# Fitting a minibinder to prolyl aminopeptidase

A phenylalanine sits amid a greasy, largely helical patch on prolyl aminopeptidase, with positively charged side chains nearby. This patch is the target for an 88-residue helical minibinder. All structures and binding effects below are computed, and none has been measured.

Target sequence: MVTNTTSLKNLYPFESNWLDLNGRRYHYLDEGPRDAPPVVMLHGNPTWSFYYRHLIPPVSQTHRVIVPDHMGCGLSDKPQDYPYTLDQHIRNVETLLDHLQLKDISLVVHDWGGVIGMGYATRHPDNIARFVIFNTAAFVLPLIPKRIRMCRPDLFGGILVRGFNAFAGLAVYMASRHPDRMTAEVRAGYIAPYNSWDNRIAVHRFVQDIPLEADHPTRPVLVEIEAGLAQFQQHPMLIMWGGKDFCFDDHFLAEWQRRFPHAETHRFADAGHYVVEDAHERIVPLLQEFLSS

Starting binder: MSPKERKAYAEYVEALLEYLRKQYEEYGGGDDDDAESDAFMISFLEEFLALLRDPDSTKADYRALRRKYRDRDYFIGALIMVILRPLI

In the starting model, binder helix 1 lies against the target's Phe156, Ile159, Phe164 and Trp197. Helix 4 covers Leu170, Tyr173 and Met174, while Asp34 of helix 2 forms a salt bridge with the target's Lys146. Throughout, residues numbered up to 88 are the binder's and higher numbers are the target's. Each variant is made from the best design so far, called the parent.

## 1. F48I/F75M

Phe48 in helix 2 grazes the target's Phe164, and Phe75 in helix 4 rests against Arg147, Met150, Leu170 and Met174. Is F48I/F75M affinity-enhancing, affinity-reducing or neutral?

Prediction: Strongly affinity-reducing, so the parent stays. No reliable bound arrangement emerges. Phe75 has the broader footprint, making the loss of its ring a plausible cause, but the substitutions are not tested separately.

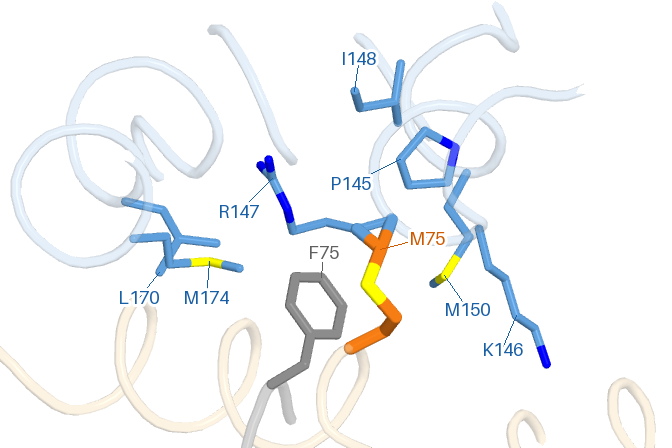
F75M near the target's Arg147, Met150, Leu170 and Met174, with the old side chain gray, the new one orange and target residues blue. Dashes in these pictures mark polar contacts in a single prediction; the text goes by what most predictions agree on, which may be fewer bonds.

## 2. A15I/A78N

Ala15 in helix 1 just reaches Ile159, and Ala78 in helix 4 just reaches Leu170. Is A15I/A78N a stronger or weaker binder than the parent?

Prediction: Stronger, and it becomes the parent. Ile15 packs against Leu155 and Ile159, Asn78 meets Met174, and Asp34 gains packing with Lys146. Both larger side chains probably fill space that alanine leaves empty.

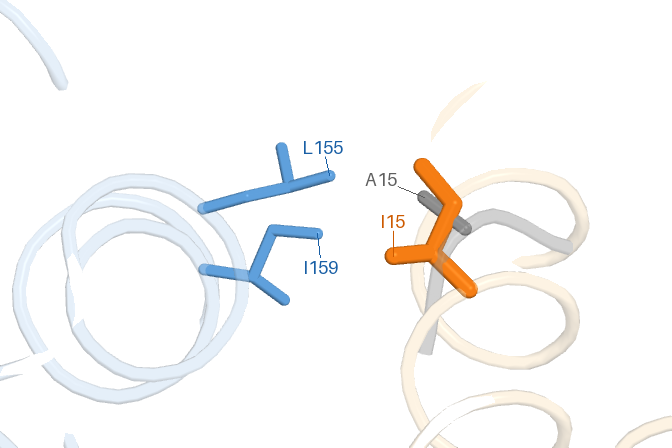
A15I beside the target's Leu155 and Ile159.

## 3. Y9L/L16V

In helix 1, Tyr9 leans on Phe164, while Leu16 nestles among Phe156, Ile159, Leu160 and Phe164. True or false: Y9L/L16V binds less tightly than the parent.

Prediction: True, by a wide margin, and it is discarded. The model cannot place the binder with confidence. Both replacements are hydrophobic but smaller, so they may fall short of the target surface.

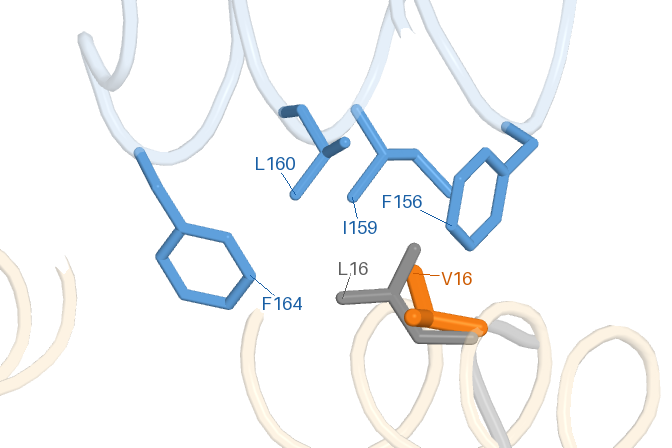
L16V, overlaid on the parent's pose, with the target's Phe156, Ile159, Leu160 and Phe164.

## 4. Y12N/I15Q/F48L/F75W

Tyr12 in helix 1 contacts Ile159, Gly163, Phe164 and Trp197. Ile15 lies on Leu155 and Ile159, Phe48 brushes Phe164, and Phe75 meets Arg147, Leu170 and Met174. Which binds more tightly, this variant or the parent?

Prediction: The parent, by far. Asn12 only skims its neighbors and loses Trp197, Gln15 loses Leu155, and Leu48 makes no lasting contact. Leu16 also leaves Ile159, though Val13 picks up Phe164. Trp75 keeps the old partners, so the likelier problem is polar side chains on the hydrophobic face of helix 1.

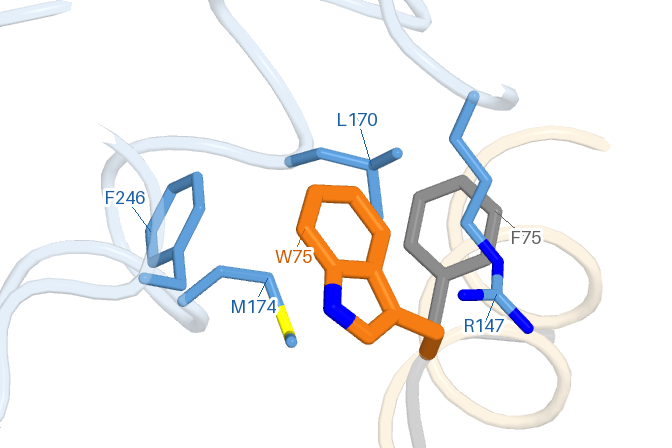
F75W with the target's Arg147, Leu170, Met174 and Phe246.

## 5. Y12D/Q23D/Y74D/L79K

Tyr12 sits against Ile159, Gly163, Phe164 and Trp197, while Gln23, also in helix 1, has no regular partner. In helix 4, Tyr74 touches Met174 and hydrogen-bonds to the backbone of Tyr173, and Leu79 touches Ala166. Does Y12D/Q23D/Y74D/L79K damage binding?

Prediction: It does, severely, and the parent is kept. No convincing complex forms. Burying charge against nonpolar groups is costly, which makes Asp12 and Lys79 suspects, though neither is isolated.

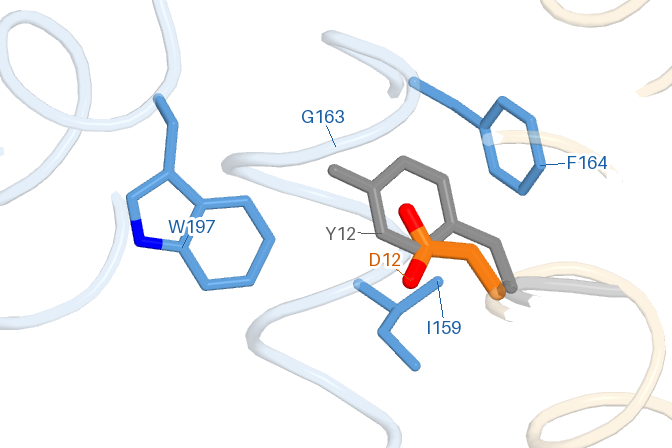
Y12D, overlaid on the parent's pose, with the target's Ile159, Gly163, Phe164 and Trp197.

## 6. Y12W/E26A/D38N/R85Q

Tyr12 again starts against Ile159, Gly163, Phe164 and Trp197. Glu26 in helix 1 and Asp38 in helix 2 have no steady partners. Arg85 in helix 4 packs and hydrogen-bonds with Tyr173, close to the target's Arg187. Does this variant enhance affinity, reduce it or leave it unchanged?

Prediction: It enhances affinity and becomes the parent. Trp12 keeps the tyrosine's partners, while Ala26, Asn38 and Gln85 make no persistent contact. The larger ring may cover the patch better, and removing Arg85 may relieve repulsion from Arg187, at the price of its Tyr173 contacts. Their shares cannot be separated.

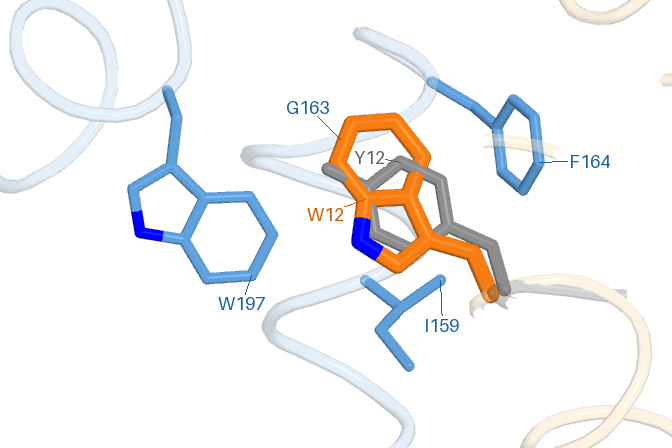
Y12W among the target's Ile159, Gly163, Phe164 and Trp197.

## 7. Y19W/V82A

Tyr19 in helix 1 rests on Phe156, and Val82 in helix 4 fits against Gly169, Leu170 and Tyr173. Is Y19W/V82A stronger or weaker than the parent?

Prediction: Much weaker, so it is dropped. Trp19 adds Pro153, but Ala82 only grazes Phe164 and Leu170. Although Asn78 gains Leu170, both Tyr74's hydrogen bond and Met81's packing with Tyr173 disappear. Shrinking Val82 probably loosens the seating of helix 4.

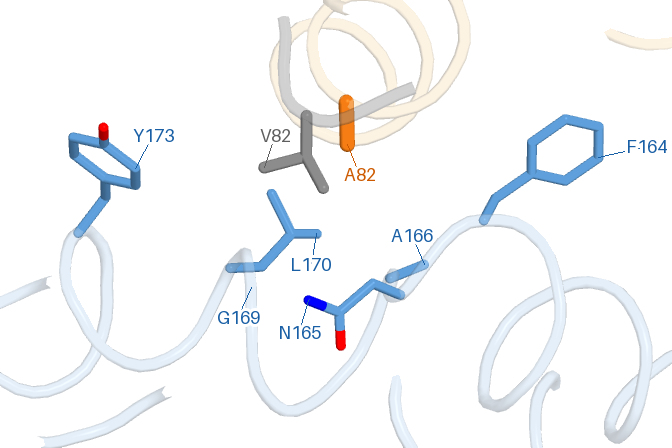
V82A near the target's Phe164, Gly169, Leu170 and Tyr173.

## 8. L16Y/V82G

Leu16 is surrounded by Phe156, Ile159, Leu160 and Phe164, and Val82 by Gly169, Leu170 and Tyr173. True or false: L16Y/V82G binds less tightly than the parent.

Prediction: True, far less tightly, and the parent stands. The binder finds no dependable placement. Tyrosine may crowd the space around position 16, while glycine removes a packing side chain and tends to destabilize helices.

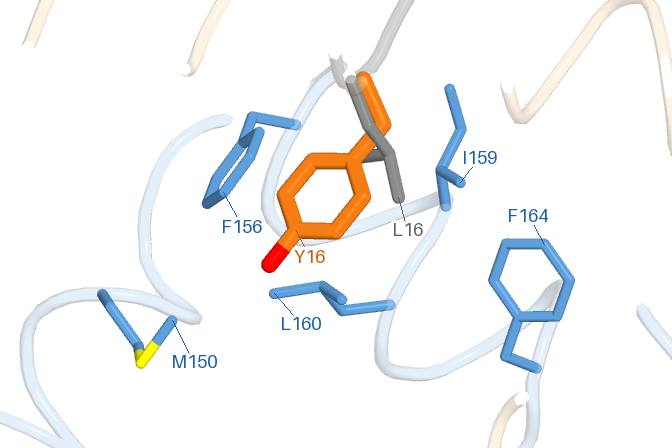
L16Y, overlaid on the parent's pose, with the target's Phe156, Ile159, Leu160 and Phe164.

## 9. L16F/L20I

Leu16 touches Phe156, Ile159, Leu160 and Phe164, and Leu20, one turn along, shares Phe156. Which binds more tightly, L16F/L20I or the parent?

Prediction: The parent does. Binder Phe16 loses Ile159, Ile20 loses Phe156, and Phe48 leaves Phe164. New contacts of Val13 with Phe164 and Asn78 with Tyr173 do not compensate. Since both substitutions remain hydrophobic, shape seems to be what matters.

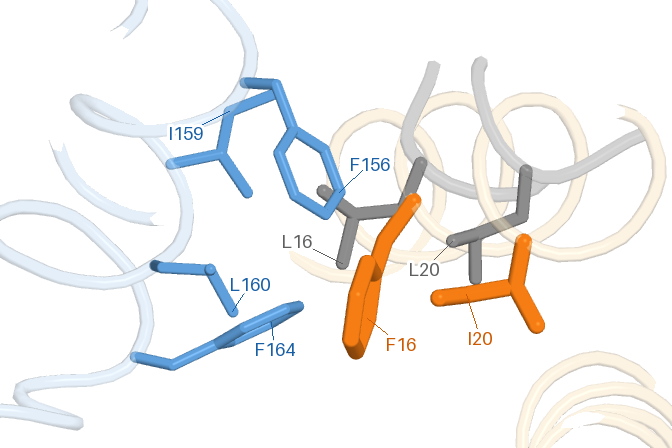
L16F/L20I with the target's Phe156, Ile159, Leu160 and Phe164.

## 10. F75L/L79I

In helix 4, Phe75 spans Arg147, Met150, Leu170 and Met174, while Leu79 contacts Ala166. Does F75L/L79I harm binding?

Prediction: It does; binding suffers badly, and the variant is set aside. Leu75 retains only Arg147, and Ile79 meets Met150 instead of Ala166. Asn78 gains Leu170, but Tyr74 loses its hydrogen bond and Val82 leaves Gly169. Leucine probably cannot bridge the surface that the ring covers.

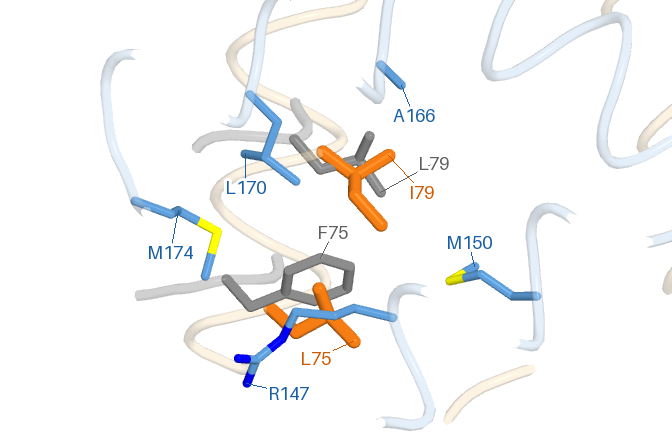
F75L/L79I with the target's Arg147, Met150, Ala166, Leu170 and Met174.

## 11. K7A/R66Y/N78Y/M81L

Lys7 in helix 1 and Arg66 in helix 3 have no steady hold on the target. In helix 4, Asn78 lightly touches Leu170, Tyr173 and Met174, and Met81 lies on Tyr173. Is this variant affinity-enhancing, affinity-reducing or neutral?

Prediction: About neutral, so the parent remains. Tyr78 packs more fully against the same neighbors, Leu81 keeps Tyr173, and positions 7 and 66 stay uninvolved. Tyr74 loses its hydrogen bond, perhaps offsetting the added packing.

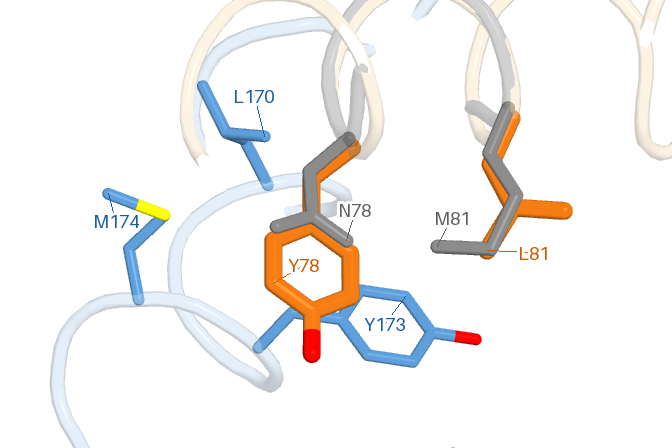
N78Y/M81L beside the target's Leu170, Tyr173 and Met174.

## 12. L16M/L20Y/F48L/F75L

Leu16 contacts Phe156, Ile159, Leu160 and Phe164. Leu20 meets Phe156, Phe48 now packs against Phe164, and Phe75 covers Arg147, Met150, Leu170 and Met174. Is this variant a stronger or weaker binder than the parent?

Prediction: Far weaker, and it is not carried forward. The model settles on no trustworthy complex. Reshaping contacts on three helices together probably disrupts the fit, but no single substitution can be blamed.

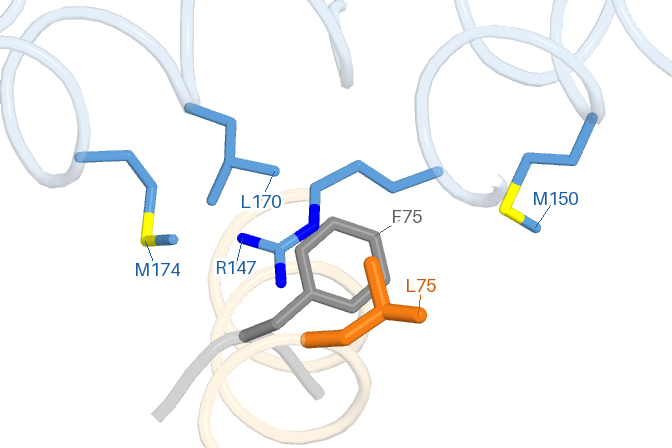
F75L, overlaid on the parent's pose, with the target's Arg147, Met150, Leu170 and Met174.

## 13. Y74L/V82Q

Tyr74 touches Met174 and hydrogen-bonds to the Tyr173 backbone, while Val82 sits against Gly169, Leu170 and Tyr173. True or false: Y74L/V82Q binds less tightly than the parent.

Prediction: True, and the loss is large, so the parent stays. Leu74 has no lasting partner. Gln82 hydrogen-bonds to the Phe164 backbone and touches Asn165, Gly169 and Leu170, but the binder shifts, parting Phe48 from Phe164 and Met81 from Tyr173. The new bond apparently cannot repay the disturbed packing.

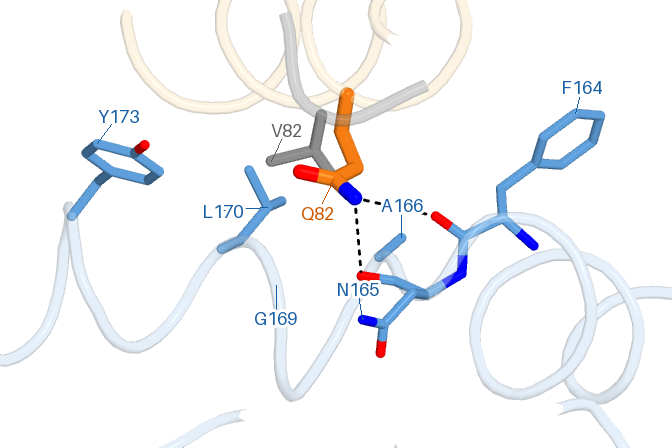
V82Q near the target's Phe164, Asn165, Gly169, Leu170 and Tyr173.

## 14. Y74E/I76Y

Tyr74 contacts Met174 and the Tyr173 backbone, whereas Ile76, also in helix 4, has no regular target partner. Which binds more tightly, Y74E/I76Y or the parent?

Prediction: The variant, which becomes the parent. Glu74 gives up the hydrogen bond but keeps Met174 and forms a salt bridge with Arg177. Tyr76 makes no steady contact. Asn78 gains Tyr173 and Leu79 gains Leu170, while Phe75 loses Met174. The charge pair is the likeliest benefit, although Y74E is not tested alone.

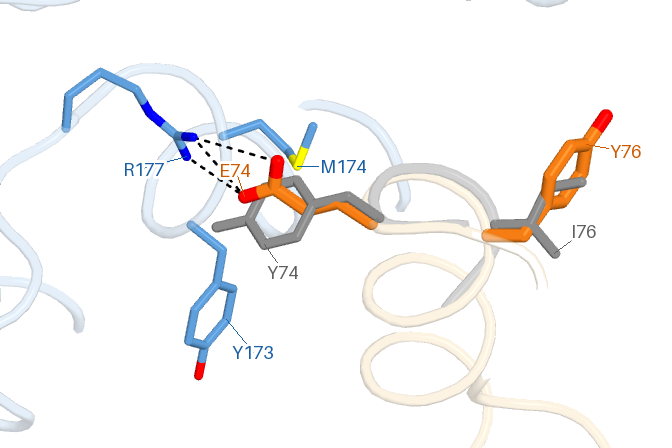
Y74E with the target's Tyr173, Met174 and Arg177.

## What the target wants

The best design carries A15I/A78N, Y12W/E26A/D38N/R85Q and Y74E/I76Y. Its interface is modelled with confidence, and it is predicted to bind far better than the starting binder.

Final binder: MSPKERKAYAEWVEILLEYLRKQYEAYGGGDDDDAESNAFMISFLEEFLALLRDPDSTKADYRALRRKYRDRDEFYGNLIMVILQPLI

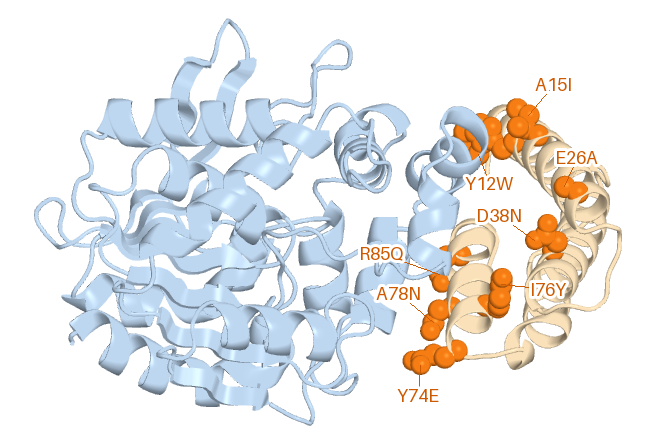
The final complex, with the target pale blue, the binder pale orange and side chains that differ from the start as orange spheres.

On helix 1, the predictions favor a fitted hydrophobic face over the target's Leu155 to Phe164: a large aromatic ring at 12, isoleucine at 15 and leucine at 16 and 20, flanked by Tyr9 and Tyr19. Binder Phe48 and Ile83 add to the cover on Phe164.

On helix 4, they favor phenylalanine at 75, leucine at 79 and a compact valine at 82 against Gly169 and Leu170. Positions 78 and 81 appear more tolerant. Acidic side chains suit the edges, where Asp34 meets Lys146 and Glu74 meets Arg177.

The predictions argue against small polar or charged residues at 12, reshaping Leu16 or Val82, shrinking Phe75 and perhaps placing positive charge near Arg187. Because every variant combines substitutions, these preferences remain inferences.